The surface we are looking at belongs to an excisionase-family DNA binding domain from Roseovarius. A nanobody covers a stretch of helix rich in hydrophobic side chains, along with neighbouring loops that offer polar groups.

The target: MMNSKRKKVFFSIKEVADTLGVNERTVRRWITVGDLSGHRVGRQWRISLQDIEAFLSERYSRAHATSAKVLFWNV

The starting nanobody: EVQLLESGGGLVQPGGSLRLSCAASGRTFSLKIMAWFRQAPGKERELVSEILLFGSTKYADSVKGRFTISRDNSKNTLYLQMNSLKPEDTAVYYCNAFRFTDDGSDDYWGQGTLVTVSS

Modelled complex:
Amino acid sequence: MMNSKRKKVFFSIKEVADTLGVNERTVRRWITVGDLSGHRVGRQWRISLQDIEAFLSERYSRAHATSAKVLFWNV
Amino acid sequence: EVQLLESGGGLVQPGGSLRLSCAASGRTFSLKIMAWFRQAPGKERELVSEILLFGSTKYADSVKGRFTISRDNSKNTLYLQMNSLKPEDTAVYYCNAFRFTDDGSDDYWGQGTLVTVSS
């Protein structure tokens, strides 16, 4: 019986962009400004699953950092 | 767009259990983080639990060991299993979903479901 599952350890910039639903340029910007960690191997970026999860958690926390007053207004 | 609808709230005695559901509809494939928040009367809304795209979870210290967040992508549904409920868990519970954009992010919120823990 063939193994039907393979664990992905590293992502390319294109794969991160596809996964998060953003442009590759956006992922490159995140790396340039230091929000998303990764490293180069030759001509390609390698971004670990742990790097993506840390980025997700940090971005979510930042989006709700002022959430002590998360307001739903109808004006 | 995305719509979120919570259900499963109600009145329960201390020590009891409830399971909340949040049904997501619309462009649900774009949602990367889902979470439960709660807001008790006179208090600010607080994060209860979150589940990340790859399945990692986080919990507020006050609910660790008692609450379990889960997500069924085939049903586009988020769950919160709440065990060993205490009066201080009384709140309106809100489902939150989150997606990234090139310029930031979009949040989606449900209308909330009331949980009352009282003898």

Residues are numbered sequentially along each chain, without an antibody numbering scheme. The structures and binding effects here are all model predictions, and experiments might tell a different story.

At the outset, the nanobody's CDR2 lies against target Phe11, Leu49 and Ile52, while CDR3 reaches target Val22, Asn23 and Thr26. All three CDRs meet target Leu56 and Tyr60. Each candidate changes the nanobody and is compared with the parent, the best design so far.

## Candidate 1: positions 33 and 52

We change Ile33 to Ser in CDR1 and Leu52 to Met in CDR2, and the calculation strongly disfavors the pair. In the parent, both residues touch target Leu56, and Ile33 also touches Tyr60. Now the model cannot place the nanobody reliably. A small polar serine may cover that hydrophobic surface poorly, but we cannot separate its effect from the methionine's.

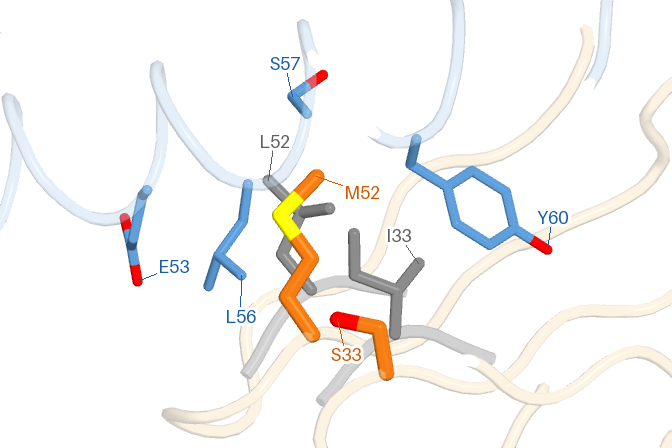
Ile33 to Ser and Leu52 to Met near target Leu56 and Tyr60, with old side chains gray, new ones orange and target residues blue. In every panel, a dashed line is a polar contact in that particular model; the text follows the consensus of the predictions, so the two can differ.

## Candidate 2: position 102

With Asp102 to Asn in CDR3, computed binding stays about level. Both residues touch target Val22 and hydrogen-bond to Thr26 and the Asn23 backbone, while their own backbone bonds to Arg29. Asparagine trades packing against Asn23 for another hydrogen bond to it. The negative charge seems dispensable, and we keep the parent.

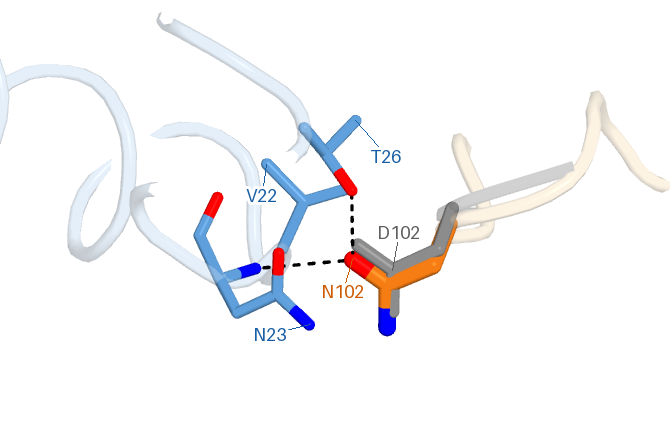
Asp102 to Asn beside target Val22, Asn23 and Thr26.

## Candidate 3: positions 54 and 56

Next come Phe54 to Glu and Ser56 to Leu in CDR2. The predicted effect is negative. The phenylalanine's packing against target Phe11, Leu49 and Ile52 disappears, as does the serine's hydrogen bond to target Glu53. Neither replacement finds a lasting partner, although nanobody Leu53 picks up target Leu56. A charge now faces a hydrophobic patch and a hydrocarbon faces a carboxylate, so either change could be responsible.

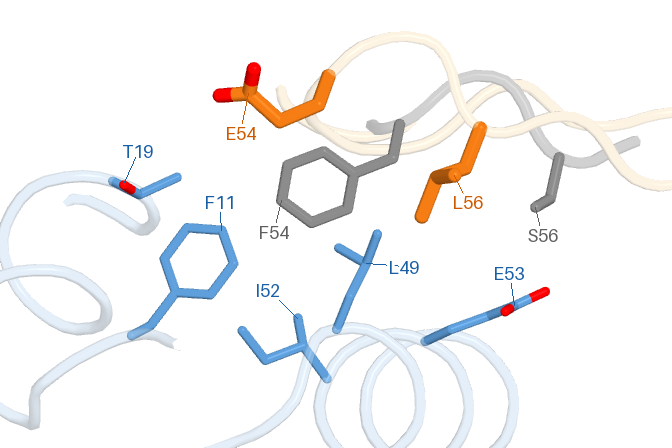
Phe54 to Glu and Ser56 to Leu, with target Phe11, Leu49, Ile52 and Glu53.

## Candidate 4: position 31

Change Leu31 to Gln in CDR1, and computed binding goes up. The leucine has no stable contact, whereas glutamine's amide hydrogen-bonds to the backbone of target Asp18. Elsewhere, nanobody Glu50 gains a bond to target Ser57, Lys32 lets go of target Thr19 and Leu20, and Phe54 leaves target Ile52. The new backbone anchor plausibly helps outweigh those losses. This becomes the parent.

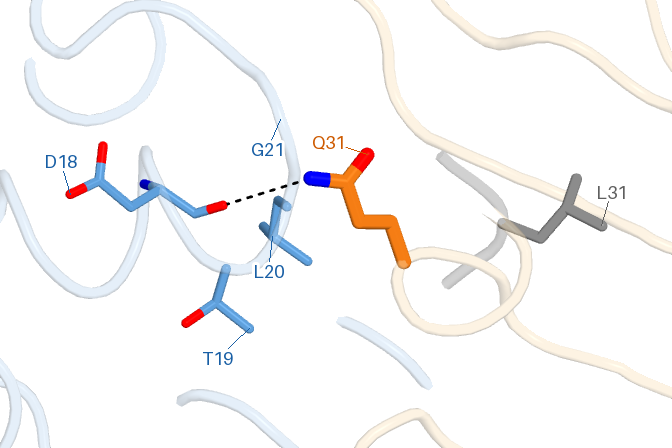
Leu31 to Gln near target Asp18, Thr19, Leu20 and Gly21, with the old binder laid onto the new pose.

## Candidate 5: position 33

With Ile33 to Phe, the nanobody is much less likely to bind, by the model. The ring touches target Leu56 and Tyr60, just as isoleucine does. However, nanobody Glu50 loses its bond to target Ser57, and Phe54 loses target Thr19. Perhaps the larger side chain disturbs the fit of neighbouring CDR2. Isoleucine stays.

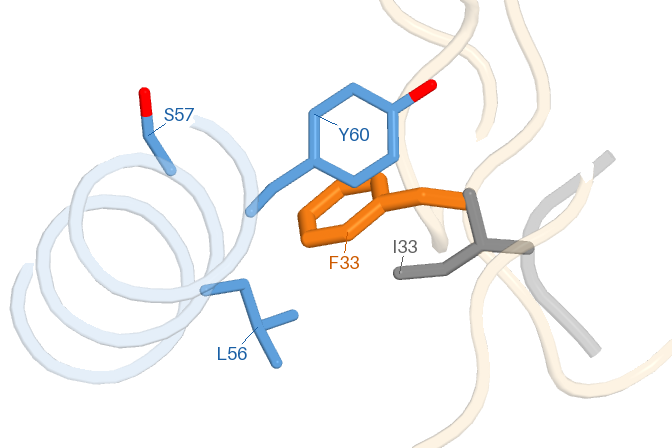
Ile33 to Phe beside target Leu56, Ser57 and Tyr60.

## Candidate 6: positions 53 and 102

We combine Leu53 to Pro in CDR2 with Asp102 to Asn, and the calculation favors the result. Proline keeps the leucine's contact with target Leu20 but drops Thr19. Asparagine preserves the hydrogen bonds and adds packing against target Asn23. Nanobody Phe54 now also reaches target Leu20, Ile52 and Leu56, while Lys58 loses a bond to target Ser57.

Proline restricts the backbone and may help seat that ring. Asn102 alone makes little difference in the starting design, but proline is never tested alone, so the credit stays with the pair. Both are carried forward.

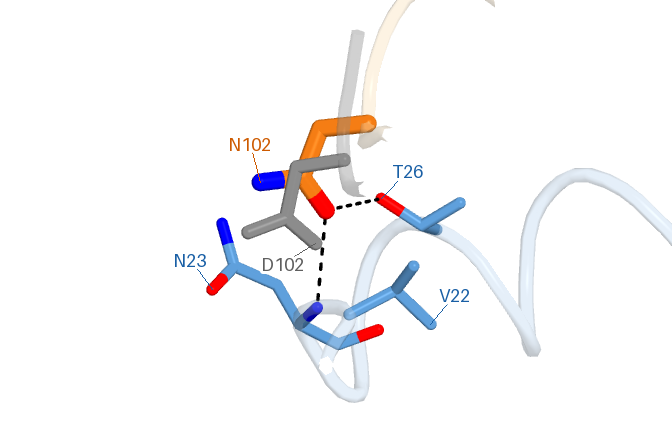
Asp102 to Asn beside target Val22, Asn23 and Thr26.

## Candidate 7: positions 53 and 98

Now we take Pro53 to Leu and, in CDR3, Phe98 to Ile. Computed binding goes down sharply. Leucine only grazes target Leu20 and Leu56. Isoleucine keeps the phenylalanine's contacts with target Tyr60 and His64 but misses Ala63. The nanobody shifts: Asn96 gains a bond to target His64, but Phe54 loses target Leu20 and Leu56, and Phe100 loses target Trp30. Weaker hydrophobic packing is a likely cause, though we cannot assign it to one change.

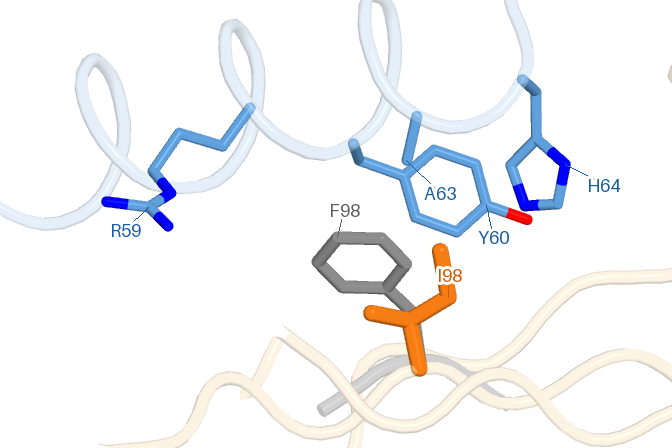
Phe98 to Ile with target Arg59, Tyr60, Ala63 and His64.

## Candidate 8: position 105

For Ser105 to Thr in CDR3, the predicted effect is neutral. Neither side chain holds on to the target, so an extra methyl group presumably has little to offer. Nanobody Asn96 gains packing and a hydrogen bond with target His64, with no evident benefit. The parent stays.

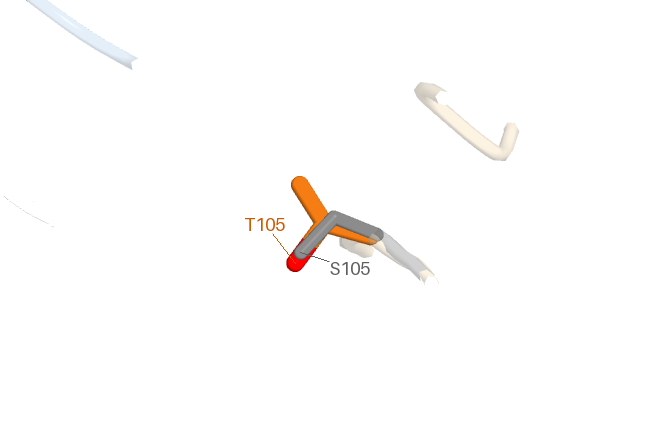
Ser105 to Thr, with no target residue close enough to be drawn.

## Candidate 9: position 52

Leu52 to Val makes the nanobody more likely to bind, by the model. Leucine touches target Glu53 and Leu56, and the shorter valine keeps only the hydrophobic partner, Leu56. Nanobody Lys58 regains its bond to target Ser57, and Asn96 bonds to target His64. A more compact side chain may let the surfaces settle together. Val52 joins the parent.

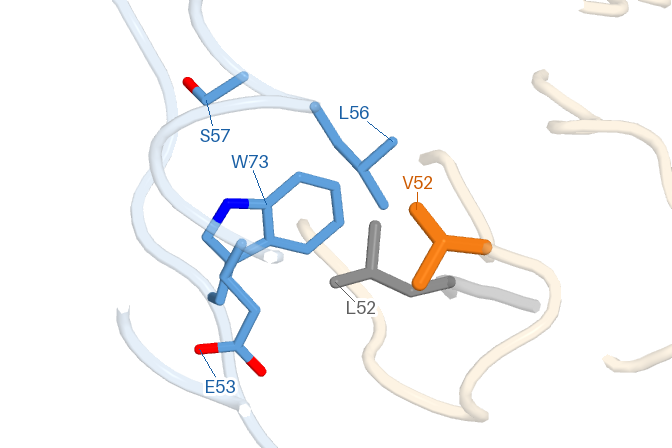
Leu52 to Val near target Glu53, Leu56, Ser57 and Trp73.

## Candidate 10: positions 96 and 102

Here the changes are Asn96 to Ser and Asn102 to Gln, both in CDR3, and the predicted effect is strongly negative. Asn96 hydrogen-bonds to target Tyr60 and His64, but the shorter serine reaches only His64. Gln102 keeps all the asparagine's contacts. The nanobody also shifts, and its Asp107 stops packing against target His64. The missing Tyr60 bond is a suspect, although the longer glutamine could also be displacing the loop.

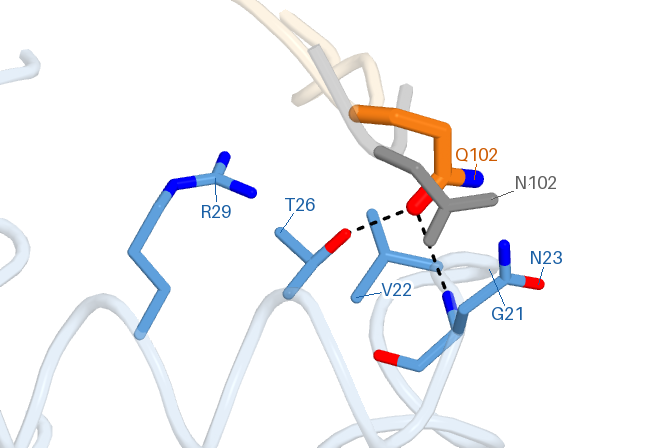
Asn102 to Gln near target Val22, Asn23, Thr26 and Arg29.

## Candidate 11: positions 57 and 58

Thr57 to Asp with Lys58 to Met, in CDR2, is heavily disfavored by the calculation. Position 57 has no lasting contact before or after, and methionine cannot make the lysine's bond to target Ser57. That hardly explains so large a drop, since candidate 6 loses the same bond. Adding a negative charge while removing a positive one may also matter.

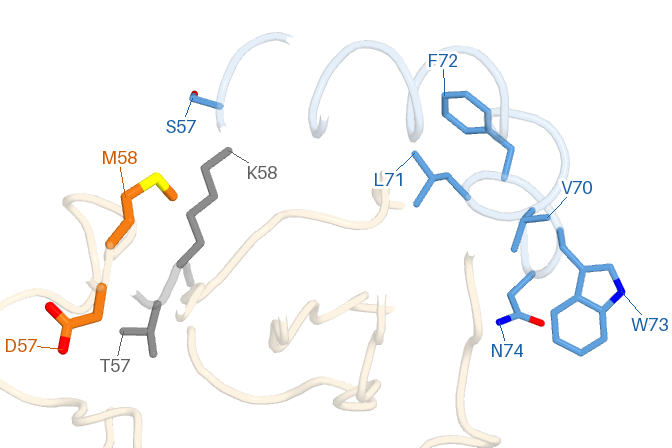
Thr57 to Asp and Lys58 to Met, with target Ser57, Phe72, Trp73 and Asn74.

## Candidate 12: position 33

With Ile33 to Leu, computed binding goes down. Leucine has the same atoms but branches farther from the backbone, and it keeps target Tyr60 while losing Leu56. Taken with the phenylalanine result, this suggests that the site needs a particular shape as well as a hydrophobic side chain.

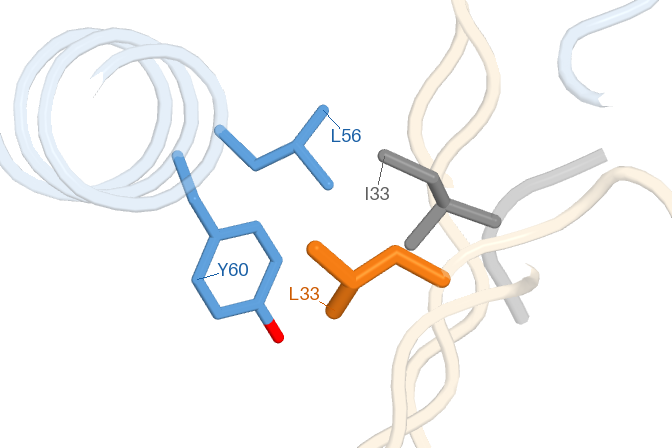
Ile33 to Leu beside target Leu56 and Tyr60.

## Candidate 13: position 57

We change Thr57 to Tyr, and the calculation has no real preference. The longer tyrosine reaches target Asn74, near the end of the chain, where threonine has no stable partner. This peripheral contact apparently adds little, and threonine stays.

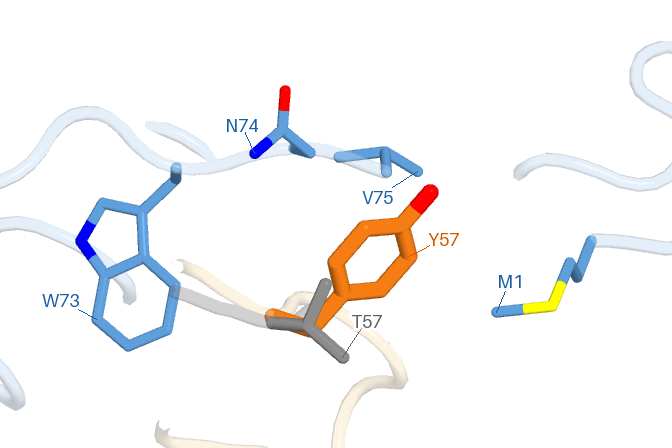
Thr57 to Tyr near target Trp73, Asn74 and Val75.

## Candidate 14: position 57

Thr57 to Ile leaves computed binding essentially unchanged. Neither residue makes a sustained contact. The position seems to tolerate quite different uncharged side chains, and the parent is kept.

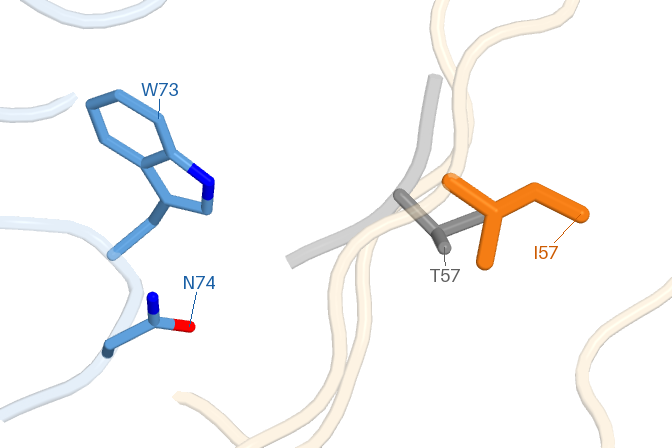
Thr57 to Ile near target Trp73 and Asn74.

## Candidate 15: positions 50 and 54

With Glu50 to Asp and Phe54 to Ile in CDR2, the nanobody is about as likely to bind, by the model. Either acid merely brushes target Tyr60. Isoleucine keeps target Phe11, Leu49 and Ile52 but gives up the ring's contacts with Val16, Thr19, Leu20 and Leu56. Nanobody Lys58 also loses its bond to target Ser57. Covering the heart of this hydrophobic patch may be enough, at least alongside Asp50. Neither change is kept.

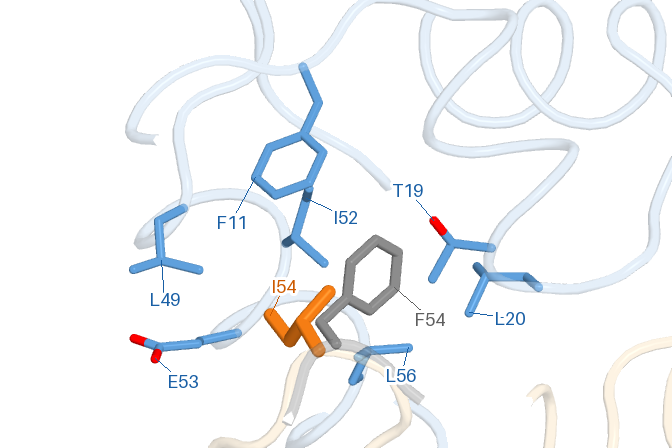
Phe54 to Ile among target Phe11, Leu20, Leu49, Ile52 and Leu56.

## Candidate 16: position 54

For Phe54 to Arg, computed binding falls steeply. The nanobody takes a different pose, with arginine against target Val33 and away from all the ring's partners. Burying a charge in that hydrophobic patch is probably too costly, which fits the results for both glutamate and isoleucine. Phenylalanine stays.

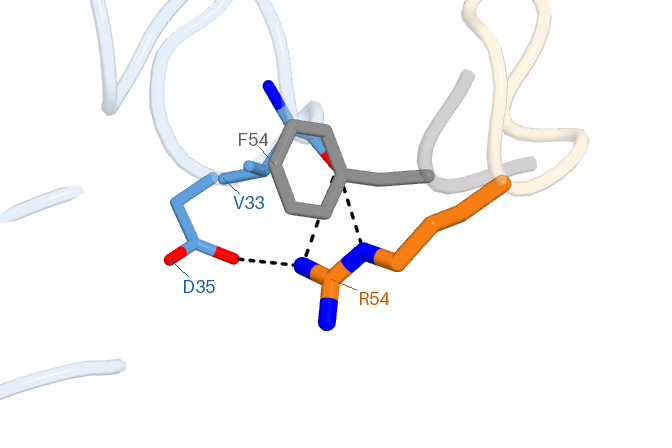
Phe54 to Arg near target Val33 and Asp35, with the old binder laid onto the new pose.

## Candidate 17: position 30

Ser30 to Asn in CDR1 has no appreciable predicted effect. Both polar residues only skim target Thr19, and neighbouring Gln31 gains packing against that same threonine. Position 30 seems too far out for this swap to matter, and we keep serine.

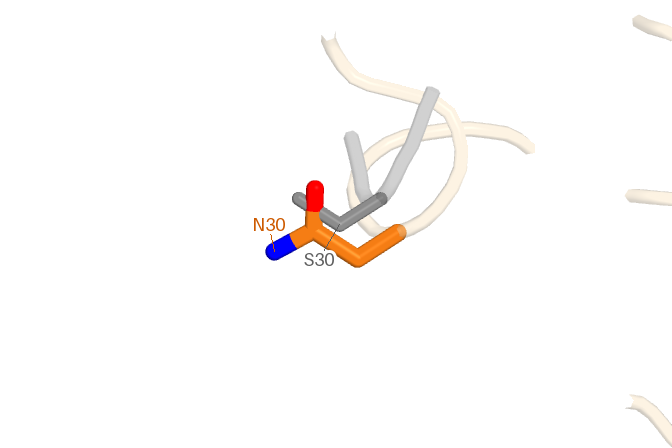
Ser30 to Asn, with no target residue close enough to be drawn.

## What this surface asks for

The best design overall is candidate 9, carrying Leu31 to Gln, Leu52 to Val, Leu53 to Pro and Asp102 to Asn. The calculation favors it by a wide margin over the start and is confident about its interface.

Its sequence: EVQLLESGGGLVQPGGSLRLSCAASGRTFSQKIMAWFRQAPGKERELVSEIVPFGSTKYADSVKGRFTISRDNSKNTLYLQMNSLKPEDTAVYYCNAFRFTNDGSDDYWGQGTLVTVSS

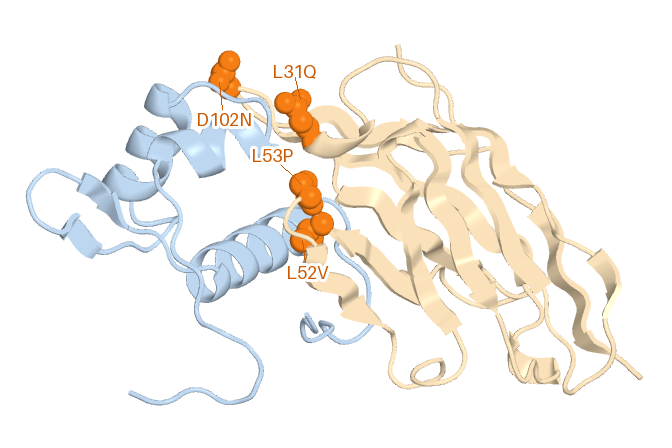
The whole final complex, with the target pale blue, the binder pale orange and side chains that differ from the start as orange spheres.

The predictions favor well-fitted hydrophobic residues at the centre. Nanobody Ile33 spans target Leu56 and Tyr60, with compact Val52 also on Leu56. Position 54 wants a hydrophobic side chain against target Phe11, Leu49 and Ile52, and the favored design has proline just before it. Nanobody Phe98 covers target Tyr60 and Ala63, while Phe100, never varied, lies against target Leu20, Trp30, Phe55, Leu56 and Arg59.

Around that centre, they favor polar groups with suitable reach: nanobody Gln31 for the target's Asp18 backbone, Asn96 for its Tyr60 and His64, and Asn or Asp at 102 for its Asn23 and Thr26. Nanobody Ser56 and Lys58 supply bonds to target Glu53 and Ser57. Evidence for positions 53, 56, 58, 96 and 98 comes only from paired changes.

The uncharged swaps at nanobody positions 30, 57 and 105 offer no predicted gain. What the predictions advise against most clearly is a charge at position 54, or a bulkier or differently branched side chain at position 33.